# Fitting a minibinder to a Marinomonas beta-barrel protein

Near the end of one target strand sits a phenylalanine around which the starting binder gathers a loop and parts of its flanking helices. It belongs to a largely hydrophobic face of an outer membrane protein beta-barrel domain-containing protein from unclassified Marinomonas. The binder is an 82-residue minibinder. All structures and binding effects described here are inferred by computation rather than observed.

Target sequence: MKILLLFMISFSHFLYADEETLESDVNDTFYLGGAFVTWNYDESGEVYSPISFEGIFDYELFNPLEISLRLGMGFGDAENEDVSNRTVGVDLYKLLYFKPYLSFEDARLYALFGYADYDISSNTKAQASGVSYGIGADYNLFDVSKLFIEWRTMPDNGAFELSSISIGLTLPY

Starting binder: DALEYFRRLRRRFRDDDDDDDDDEERLRKIERAEKTLNFAESFFDAAYKLASGYSGFNKEKFEFAKKVMMSIFSPPLAKYVQ

Structure prediction before any mutation:
Amino acid sequence: MKILLLFMISFSHFLYADEETLESDVNDTFYLGGAFVTWNYDESGEVYSPISFEGIFDYELFNPLEISLRLGMGFGDAENEDVSNRTVGVDLYKLLYFKPYLSFEDARLYALFGYADYDISSNTKAQASGVSYGIGADYNLFDVSKLFIEWRTMPDNGAFELSSISIGLTLPY
Amino acid sequence: DALEYFRRLRRRFRDDDDDDDDDEERLRKIERAEKTLNFAESFFDAAYKLASGYSGFNKEKFEFAKKVMMSIFSPPLAKYVQ
């Protein structure tokens, strides 16, 4: 509760501090794209880095806030060099975020706050859902698209920690 | 092939005898669309090399993701260059 309240207070200050950009052009543009995702799954020091692909649907509610809906699937299971006969992979996952941002000439810095639901395939099969958050940056690539890099962390059920780094591209529809 | 489409479109406007400022702006937009697609192809080539080293690499899922992404990129780029 206190952490969520602090996040809400910080989010409010973020929106308030960016008051001048709220008068910039408001766009109802839909963005579609995808990302290559590398994960960091850490279970008591056993680290696995599976990979996935993630489809992204972003909608601008108003400057400076977007919603981001994402669906992803794994396509590369990982091994740990110190542990035999175990692989860890990310299966199907779904994400929904609020995505507030700060705009600079050709770039934006943004945060993610929302909800994740995902499955992990391993000897210790795991499913988790809950609060997910992260940060990222995007850049206006070739004046038509957004190239982004992003870090985020996932909810867990107490057995492991899961985070990711991704690089992707989105285009306005 | 989306790259071939934009290459043919660029040749069509370059060969038009009625060159004006609007045609030059459209050619610049076509070039940017081609750059975006070339970047996307290079990105997937690099990702394939990295991903193919994984013991659990699923080539069919990778190729599906690539086809979907490239198909998603073509319509907005075509709209942009109009």
């Amino acid at each position: 509760m206190k952490i969520l309240l602090l996040f809400m207070i910080s989010f409010s200050h973020f929106l308030y501090a960016d008051e001048e950009t709220l008068e910039s052009d408001v766009n109802d543009t839909f963005y579609l794209g995808g990302a290559f995702v590398t994960w960091n799954y850490d279970e008591s020091g056993e680290v696995y880095s599976p990979i996935s692909f993630e489809g992204i649907f972003d909608y601008e509610l108003f400057n400076p806030l977007e919603i981001s809906l994402r669906l992803g699937m794994g396509f590369g299971d990982a091994e740990n060099e110190d542990v035999s006969n175990r692989t860890v992979g990310v299966d199907l996952y779904k994400l929904l975020y609020f995505k507030p941002y700060l705009s600079f000439e050709d770039a934006r810095l943004y945060a993610l706050f929302g909800y994740a639901d995902y499955d992990i395939s391993s000897n210790t099969k795991a499913q988790a859902s809950g609060v997910s958050y992260g940060i990222g940056a995007d850049y206006n690539l070739f004046d038509v698209s957004k190239l982004f890099i992003e870090w985020r962390t996932m909810p867990d059920n107490g057995a492991f920690e899961l985070s990711s780094i991704s690089i992707g591209l989105t285009l306005p529809y | 092939d989306a790259l071939e489409y934009f290459r043919r479109l660029r040749r069509r406007f370059r060969d038009d005898d009625d060159d004006d400022d609007d045609d030059e702006e459209r050619l610049r937009k076509i070039e940017r669309a081609e750059k975006t697609l070339n970047f996307a192809e290079s990105f997937f080539d690099a990702a394939y090399k990295l991903a193919s080293g994984y013991s659990g690499f699923n080539k069919e899922k990778f190729e599906f993701a690539k086809k979907v992404m490239m198909s998603i990129f073509s319509p907005p780029l075509a709209k942009y260059v109009q």

That phenylalanine is target F75, which forms an aromatic patch with target F36 and F53. Binder helices 2 and 3 lie across the strands, reaching the target's F142 loop and terminal Y173, while the loop between them follows the target from F75 to E79. Below, residues belong to the binder unless assigned to the target. Each trial modifies the incumbent, the best design so far, and is judged against it.

## The strand face and the target's F142 loop

Trial 1 makes R to A at position 32, Y to R at position 48 and M to F at position 69. R32 rests on target F142 and forms a salt bridge with target D143, Y48 has no lasting contact, and M69 covers target G33, G34 and F53. The predicted binding verdict is steady, and the incumbent stays. A32 loses the salt bridge, R48 remains unengaged, and F69 covers the same residues as methionine. The small glycines may leave room for a ring, though opposing effects could be cancelling.

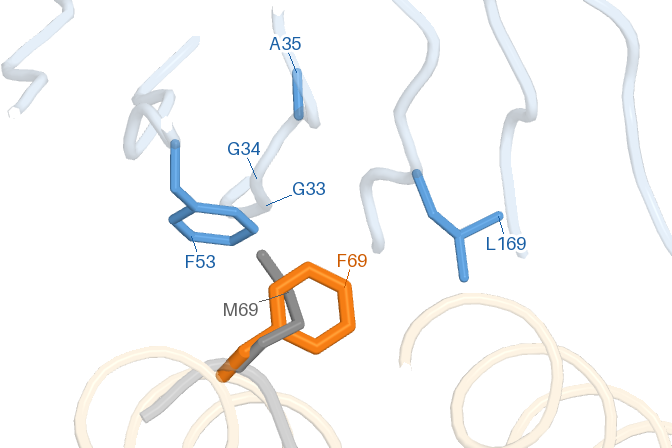
M to F at position 69, with the old side chain gray, the new one orange, and target residues including G33, G34 and F53 blue. Dashes in these pictures mark polar contacts in a single prediction; some don't hold up in repeat predictions, and the text doesn't count them.

Trial 2 makes F to M at position 62 and Y to W at position 80, where the old rings touch target F75 and V144, respectively. Predicted target engagement is reduced, and both are dropped. M62 adds target F36 and W80 adds target D143, but F57 leaves target F75 and N58 loses its backbone hydrogen bond there. The loosened loop may outweigh the added packing.

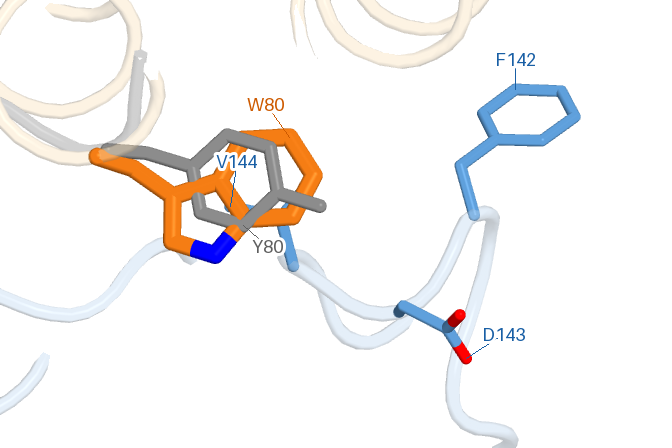
Y to W at position 80, beside target F142, D143 and V144.

Trial 3 makes R to N at position 32 and I to V at position 72. R32 pairs with target D143, while I72 touches target L32 and hydrogen-bonds through its backbone to target Y173. The substitutions enhance predicted affinity and are carried forward. N32 bonds to the backbone of target F142, R28 takes over the salt bridge, and V72 adds packing against target Y173. A short amide may suit this target loop, but neither substitution is tested alone.

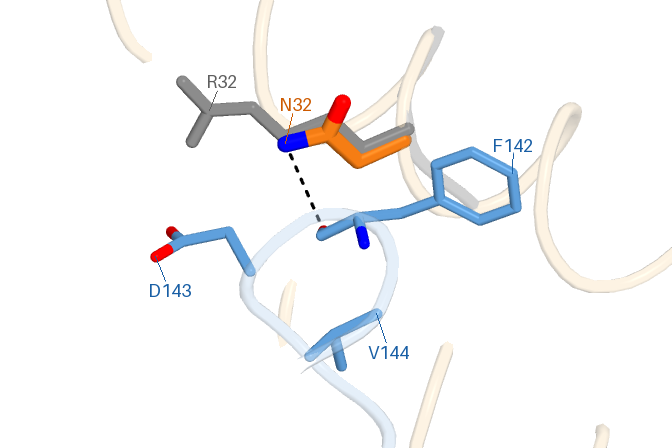
R to N at position 32, beside target F142, D143 and V144.

## The binder loop and helix 3

Trial 4 makes S to P at position 55, where the serine hydrogen-bonds to target E79. Relative to the incumbent, predicted binding deteriorates sharply, and serine stays. No reliable bound arrangement emerges, so contacts cannot explain the result. Proline removes both the hydroxyl and the backbone NH and restricts the chain, which this version of the binder may tolerate poorly.

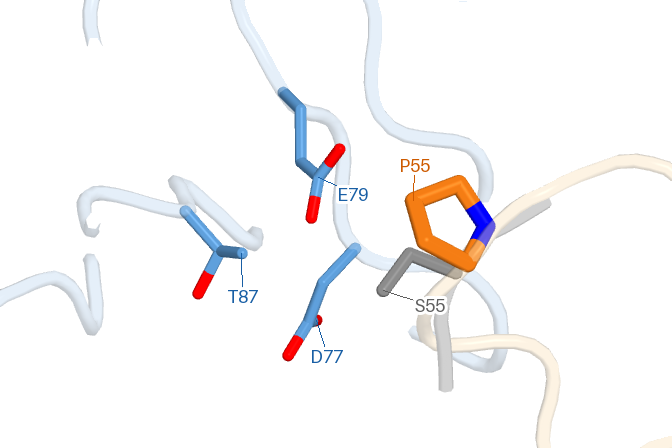
S to P at position 55, with target D77, E79 and T87.

Trial 5 makes A to V at position 65 and Y to Q at position 80. A65 touches target F53, while Y80 lies on target V144 and hydrogen-bonds to target D143. The computed verdict is that binding worsens, and the pair is discarded. V65 reaches target F75 and Q80 bonds to the backbone of target V144, but positions 28 and 80 both lose their polar links to target D143. Those losses may outweigh the gains.

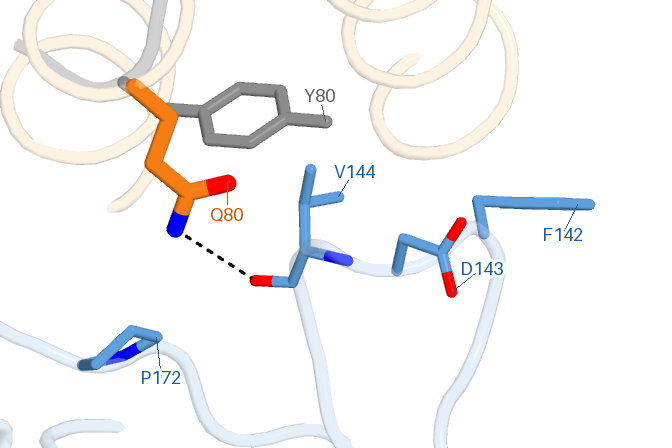
Y to Q at position 80, near target D143, V144 and P172.

Trial 6 makes V to A at position 72, where valine sits against target L32 and Y173. Modelled engagement falls far below the incumbent's, so valine stays. Alanine only grazes those residues, and P76 separates from target L171. A methyl group is probably too small to seat this part of helix 3.

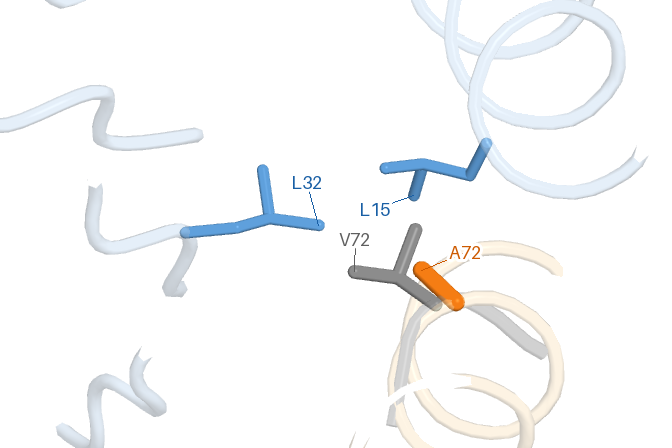
V to A at position 72, with target L15 and L32 and the old binder overlaid on the new pose.

Trial 7 makes S to V at position 55 and F to M at position 73. S55 bonds to target E79, and F73 covers target L169 and L171. The substitutions reduce predicted affinity and are dropped. V55 trades that bond for a backbone bond with target D77. M73 keeps the ring's partners, but M69 shifts off target F53 and R28 loses its salt bridge. Altered helix packing may contribute, though either substitution could be responsible.

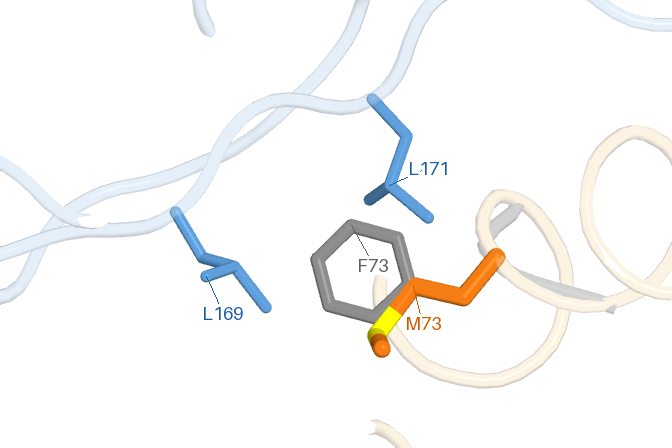
F to M at position 73, with target L169 and L171 and the old binder overlaid on the new pose.

Trial 8 makes Y to L at position 80, replacing the tyrosine that engages target D143 and V144. Binding is predicted to deteriorate, and the incumbent stands. Leucine still touches target V144 but cannot supply the hydrogen bond. This isolated substitution suggests that hydrophobic contact alone does not replace tyrosine's ring and hydroxyl.

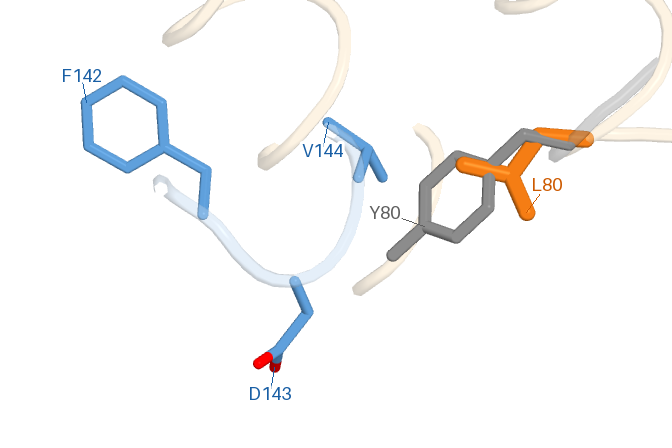
Y to L at position 80, beside target F142, D143 and V144.

## The aromatic patch and neighbouring strands

Trial 9 makes A to I at position 65, where alanine touches only target F53. The verdict is improved predicted binding, and I65 joins the incumbent. It spans target F53, M73 and F75, probably filling hydrophobic space that alanine leaves open. The gain comes even though S55 loses its bond to target E79.

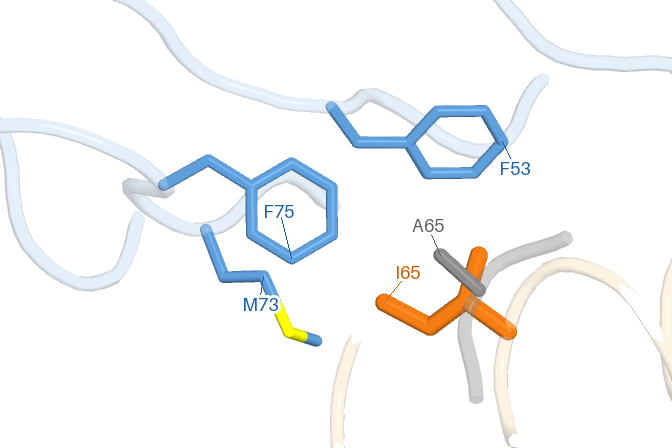
A to I at position 65, among target F53, M73 and F75.

Trial 10 makes F to L at position 39, S to T at position 55 and I to V at position 65. F39 contacts target L141 and L147, S55 shares a backbone bond with target D77, and I65 spans target F53, M73 and F75. Predicted engagement is comparable, so the incumbent remains. L39 moves to target F142, V65 loses target M73, and T55 adds a hydrogen bond to target E79. The polar gain may offset reduced packing.

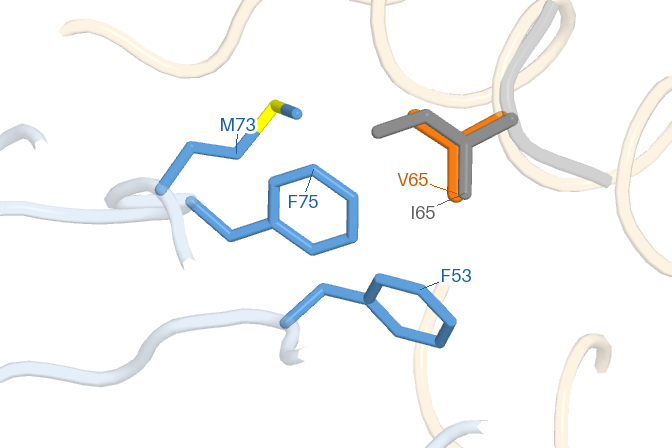
I to V at position 65, among target F53, M73 and F75.

Trial 11 makes F to M at position 43 and V to I at position 72. F43 lies against target F36 and I167, and V72 against target L32 and Y173. These substitutions enhance computed affinity, and both are kept. M43 now meets target I167 and G168, while I72 keeps valine's partners. Flexible methionine may fit the shallow surface at the glycine, or isoleucine may fill its site better; the trial cannot separate them.

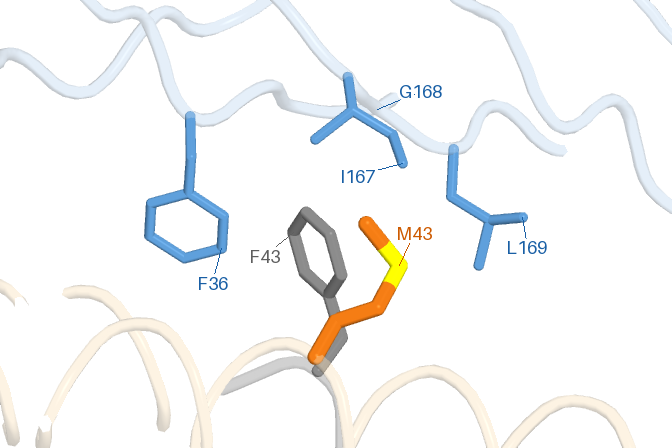
F to M at position 43, near target F36, I167 and G168.

## The edges of the interface

Trial 12 makes Y to M at position 54 and Y to Q at position 80. Y54 bonds to the backbone of target S49 and touches target P50, I51 and G76, while Y80 engages target D143 and V144. Expected binding deteriorates relative to the incumbent, and the pair is rejected. M54 retains only target I51 and G76, and Q80 only target V144. Both hydrogen bonds disappear, and trial 8 suggests that position 80 bears at least some of the cost.

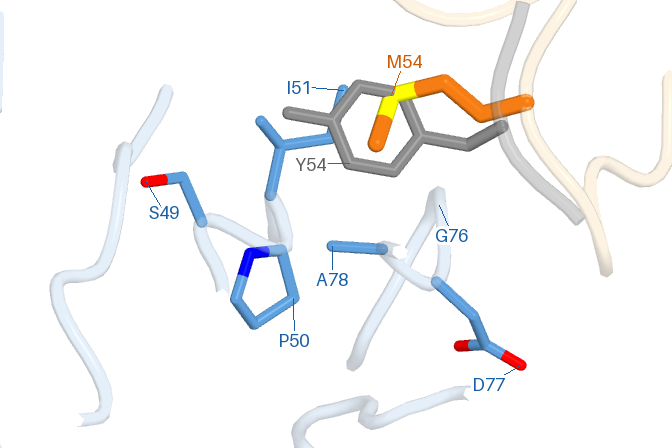
Y to M at position 54, with target S49, P50, I51 and G76 and the old binder overlaid on the new pose.

Trial 13 makes S to P at position 55 and P to L at position 76. S55 shares a backbone bond with target D77, and P76 touches target L171 and Y173. The pair is neutral for predicted affinity and is not adopted. P55 loses the bond but rests against target E79, while L76 also reaches target L32. Unlike in trial 4, proline is tolerated, perhaps because leucine compensates or because the intervening substitutions steady the interface.

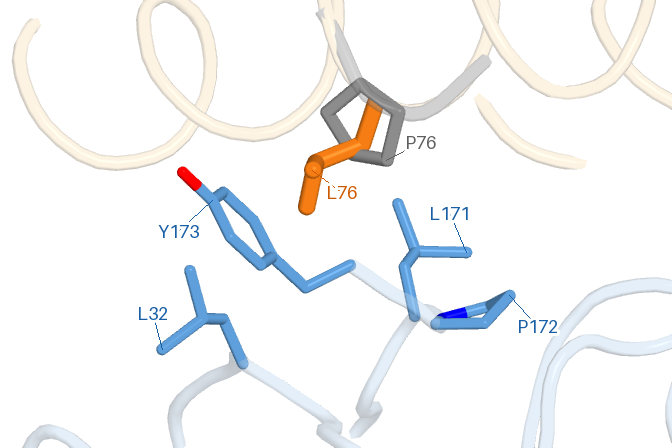
P to L at position 76, with target L32, L171 and Y173 and the old binder overlaid on the new pose.

Trial 14 makes Y to M at position 54, P to L at position 76 and K to R at position 79. Y54 engages target S49, P50, I51 and G76, P76 touches target L171 and Y173, and K79 bonds to target N27. The computed binding verdict is improved, and all are carried forward.

M54 lies against target I51, G76 and A78, L76 adds target L32, and R79 merely brushes target Y173. The loop's hydrogen bonds rearrange: S55 switches to target E79, while G56 and N58 pair with the backbones of target D77 and F75. Better loop pairing and leucine's longer reach are plausible causes, but no single substitution can take the credit.

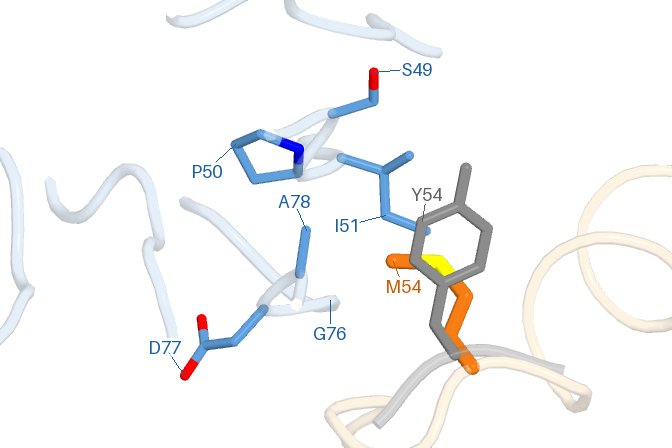
Y to M at position 54, with target I51, G76 and A78 and the old binder overlaid on the new pose.

## Around target F75, F53 and I51

Trial 15 makes N to M at position 58, where asparagine both touches target F75 and shares a backbone bond with it. Predicted engagement is reduced, so N58 stays. Methionine keeps the packing but loses the bond, and M54 comes away from its target partners. Asparagine probably supports a loop shape that presents the backbone to the target.

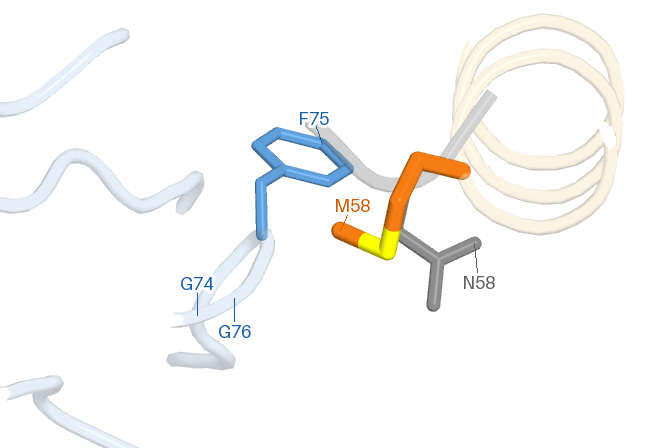
N to M at position 58, beside target G74, F75 and G76.

Trial 16 makes R to L at position 28 and F to S at position 44. R28 by now has no persistent contact, whereas F44 sits against target F36 and F53. The substitutions reduce modelled affinity and are discarded. Neither new residue holds a contact, and I65 loses target F75. Replacing a ring with a small polar group at the aromatic patch is the likelier cause, though it is not isolated.

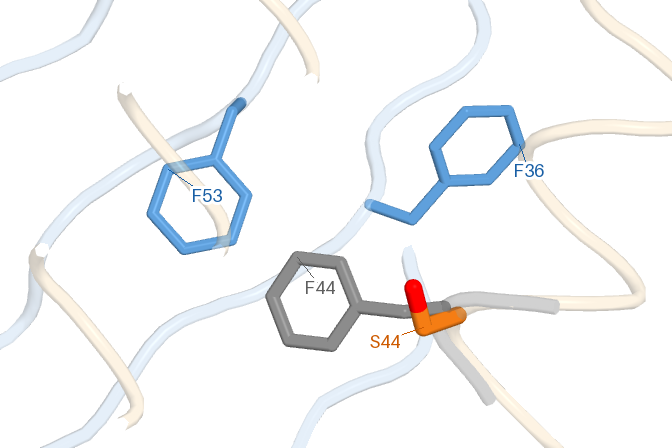
F to S at position 44, with target F36 and F53.

Trial 17 makes M to Q at position 69, where methionine covers target G33 and F53. Predicted binding persists essentially unchanged, and the incumbent stays. Glutamine touches the same residues. Together with phenylalanine in trial 1, this suggests that covering the spot matters more than the exact chemistry.

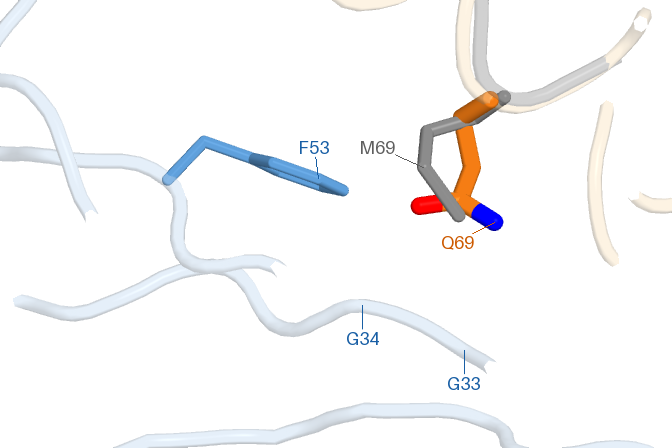
M to Q at position 69, over target G33, G34 and F53.

Trial 18 makes M to F at position 54 and L to I at position 77. M54 contacts target I51, G76 and A78, and L77 touches target L171. The predicted verdict is greatly worsened binding, and neither is kept. I77 retains its partner, but F54 holds only target I51, G56 loses its bond to target D77, and N58 stops packing against target F75. A rigid ring lacking tyrosine's hydroxyl may displace the loop, although beta-branching at position 77 could also disturb the helix.

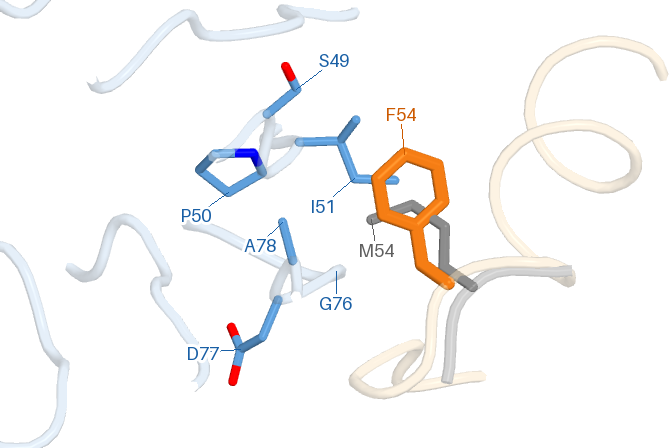
M to F at position 54, near target I51, G76, D77 and A78.

## The whole interface

The best design overall comes from trial 14. It carries N32, M43, M54, I65, L76 and R79, with position 72 back at its original isoleucine. It is predicted to bind far better than the starting design, and its interface is modelled with confidence.

Final binder: DALEYFRRLRRRFRDDDDDDDDDEERLRKIENAEKTLNFAESMFDAAYKLASGMSGFNKEKFEFIKKVMMSIFSPLLARYVQ

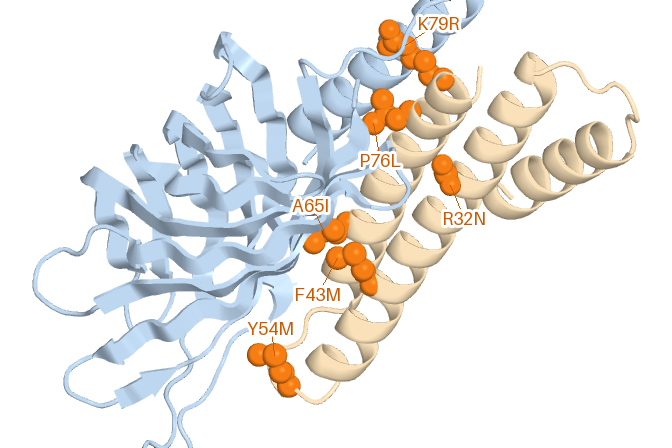
The final complex, with the target pale blue, the binder pale orange and side chains that differ from the start as orange spheres.

The predictions favor broad hydrophobic coverage of the strands. The clearest cases are isoleucine at position 65, against target F53, M73 and F75, and valine or isoleucine at position 72, against target L32. Aromatics at positions 44, 62 and 73, methionine at 43 and 54, and leucine at 76 are also favored, though only on evidence from combined substitutions. Position 69 appears more permissive.

At the edges, the predictions favor specific polar contacts: tyrosine at position 80 near target D143 and V144, asparagine at 58 to support backbone pairing with target F75, a small hydroxyl-bearing residue at 55 and, less certainly, asparagine at 32. They argue against alanine at 72, methionine at 58 and replacing Y80, and more tentatively against serine at 44 and phenylalanine at 54. Proline at 55 is a risk whose predicted cost depends on the rest of the binder.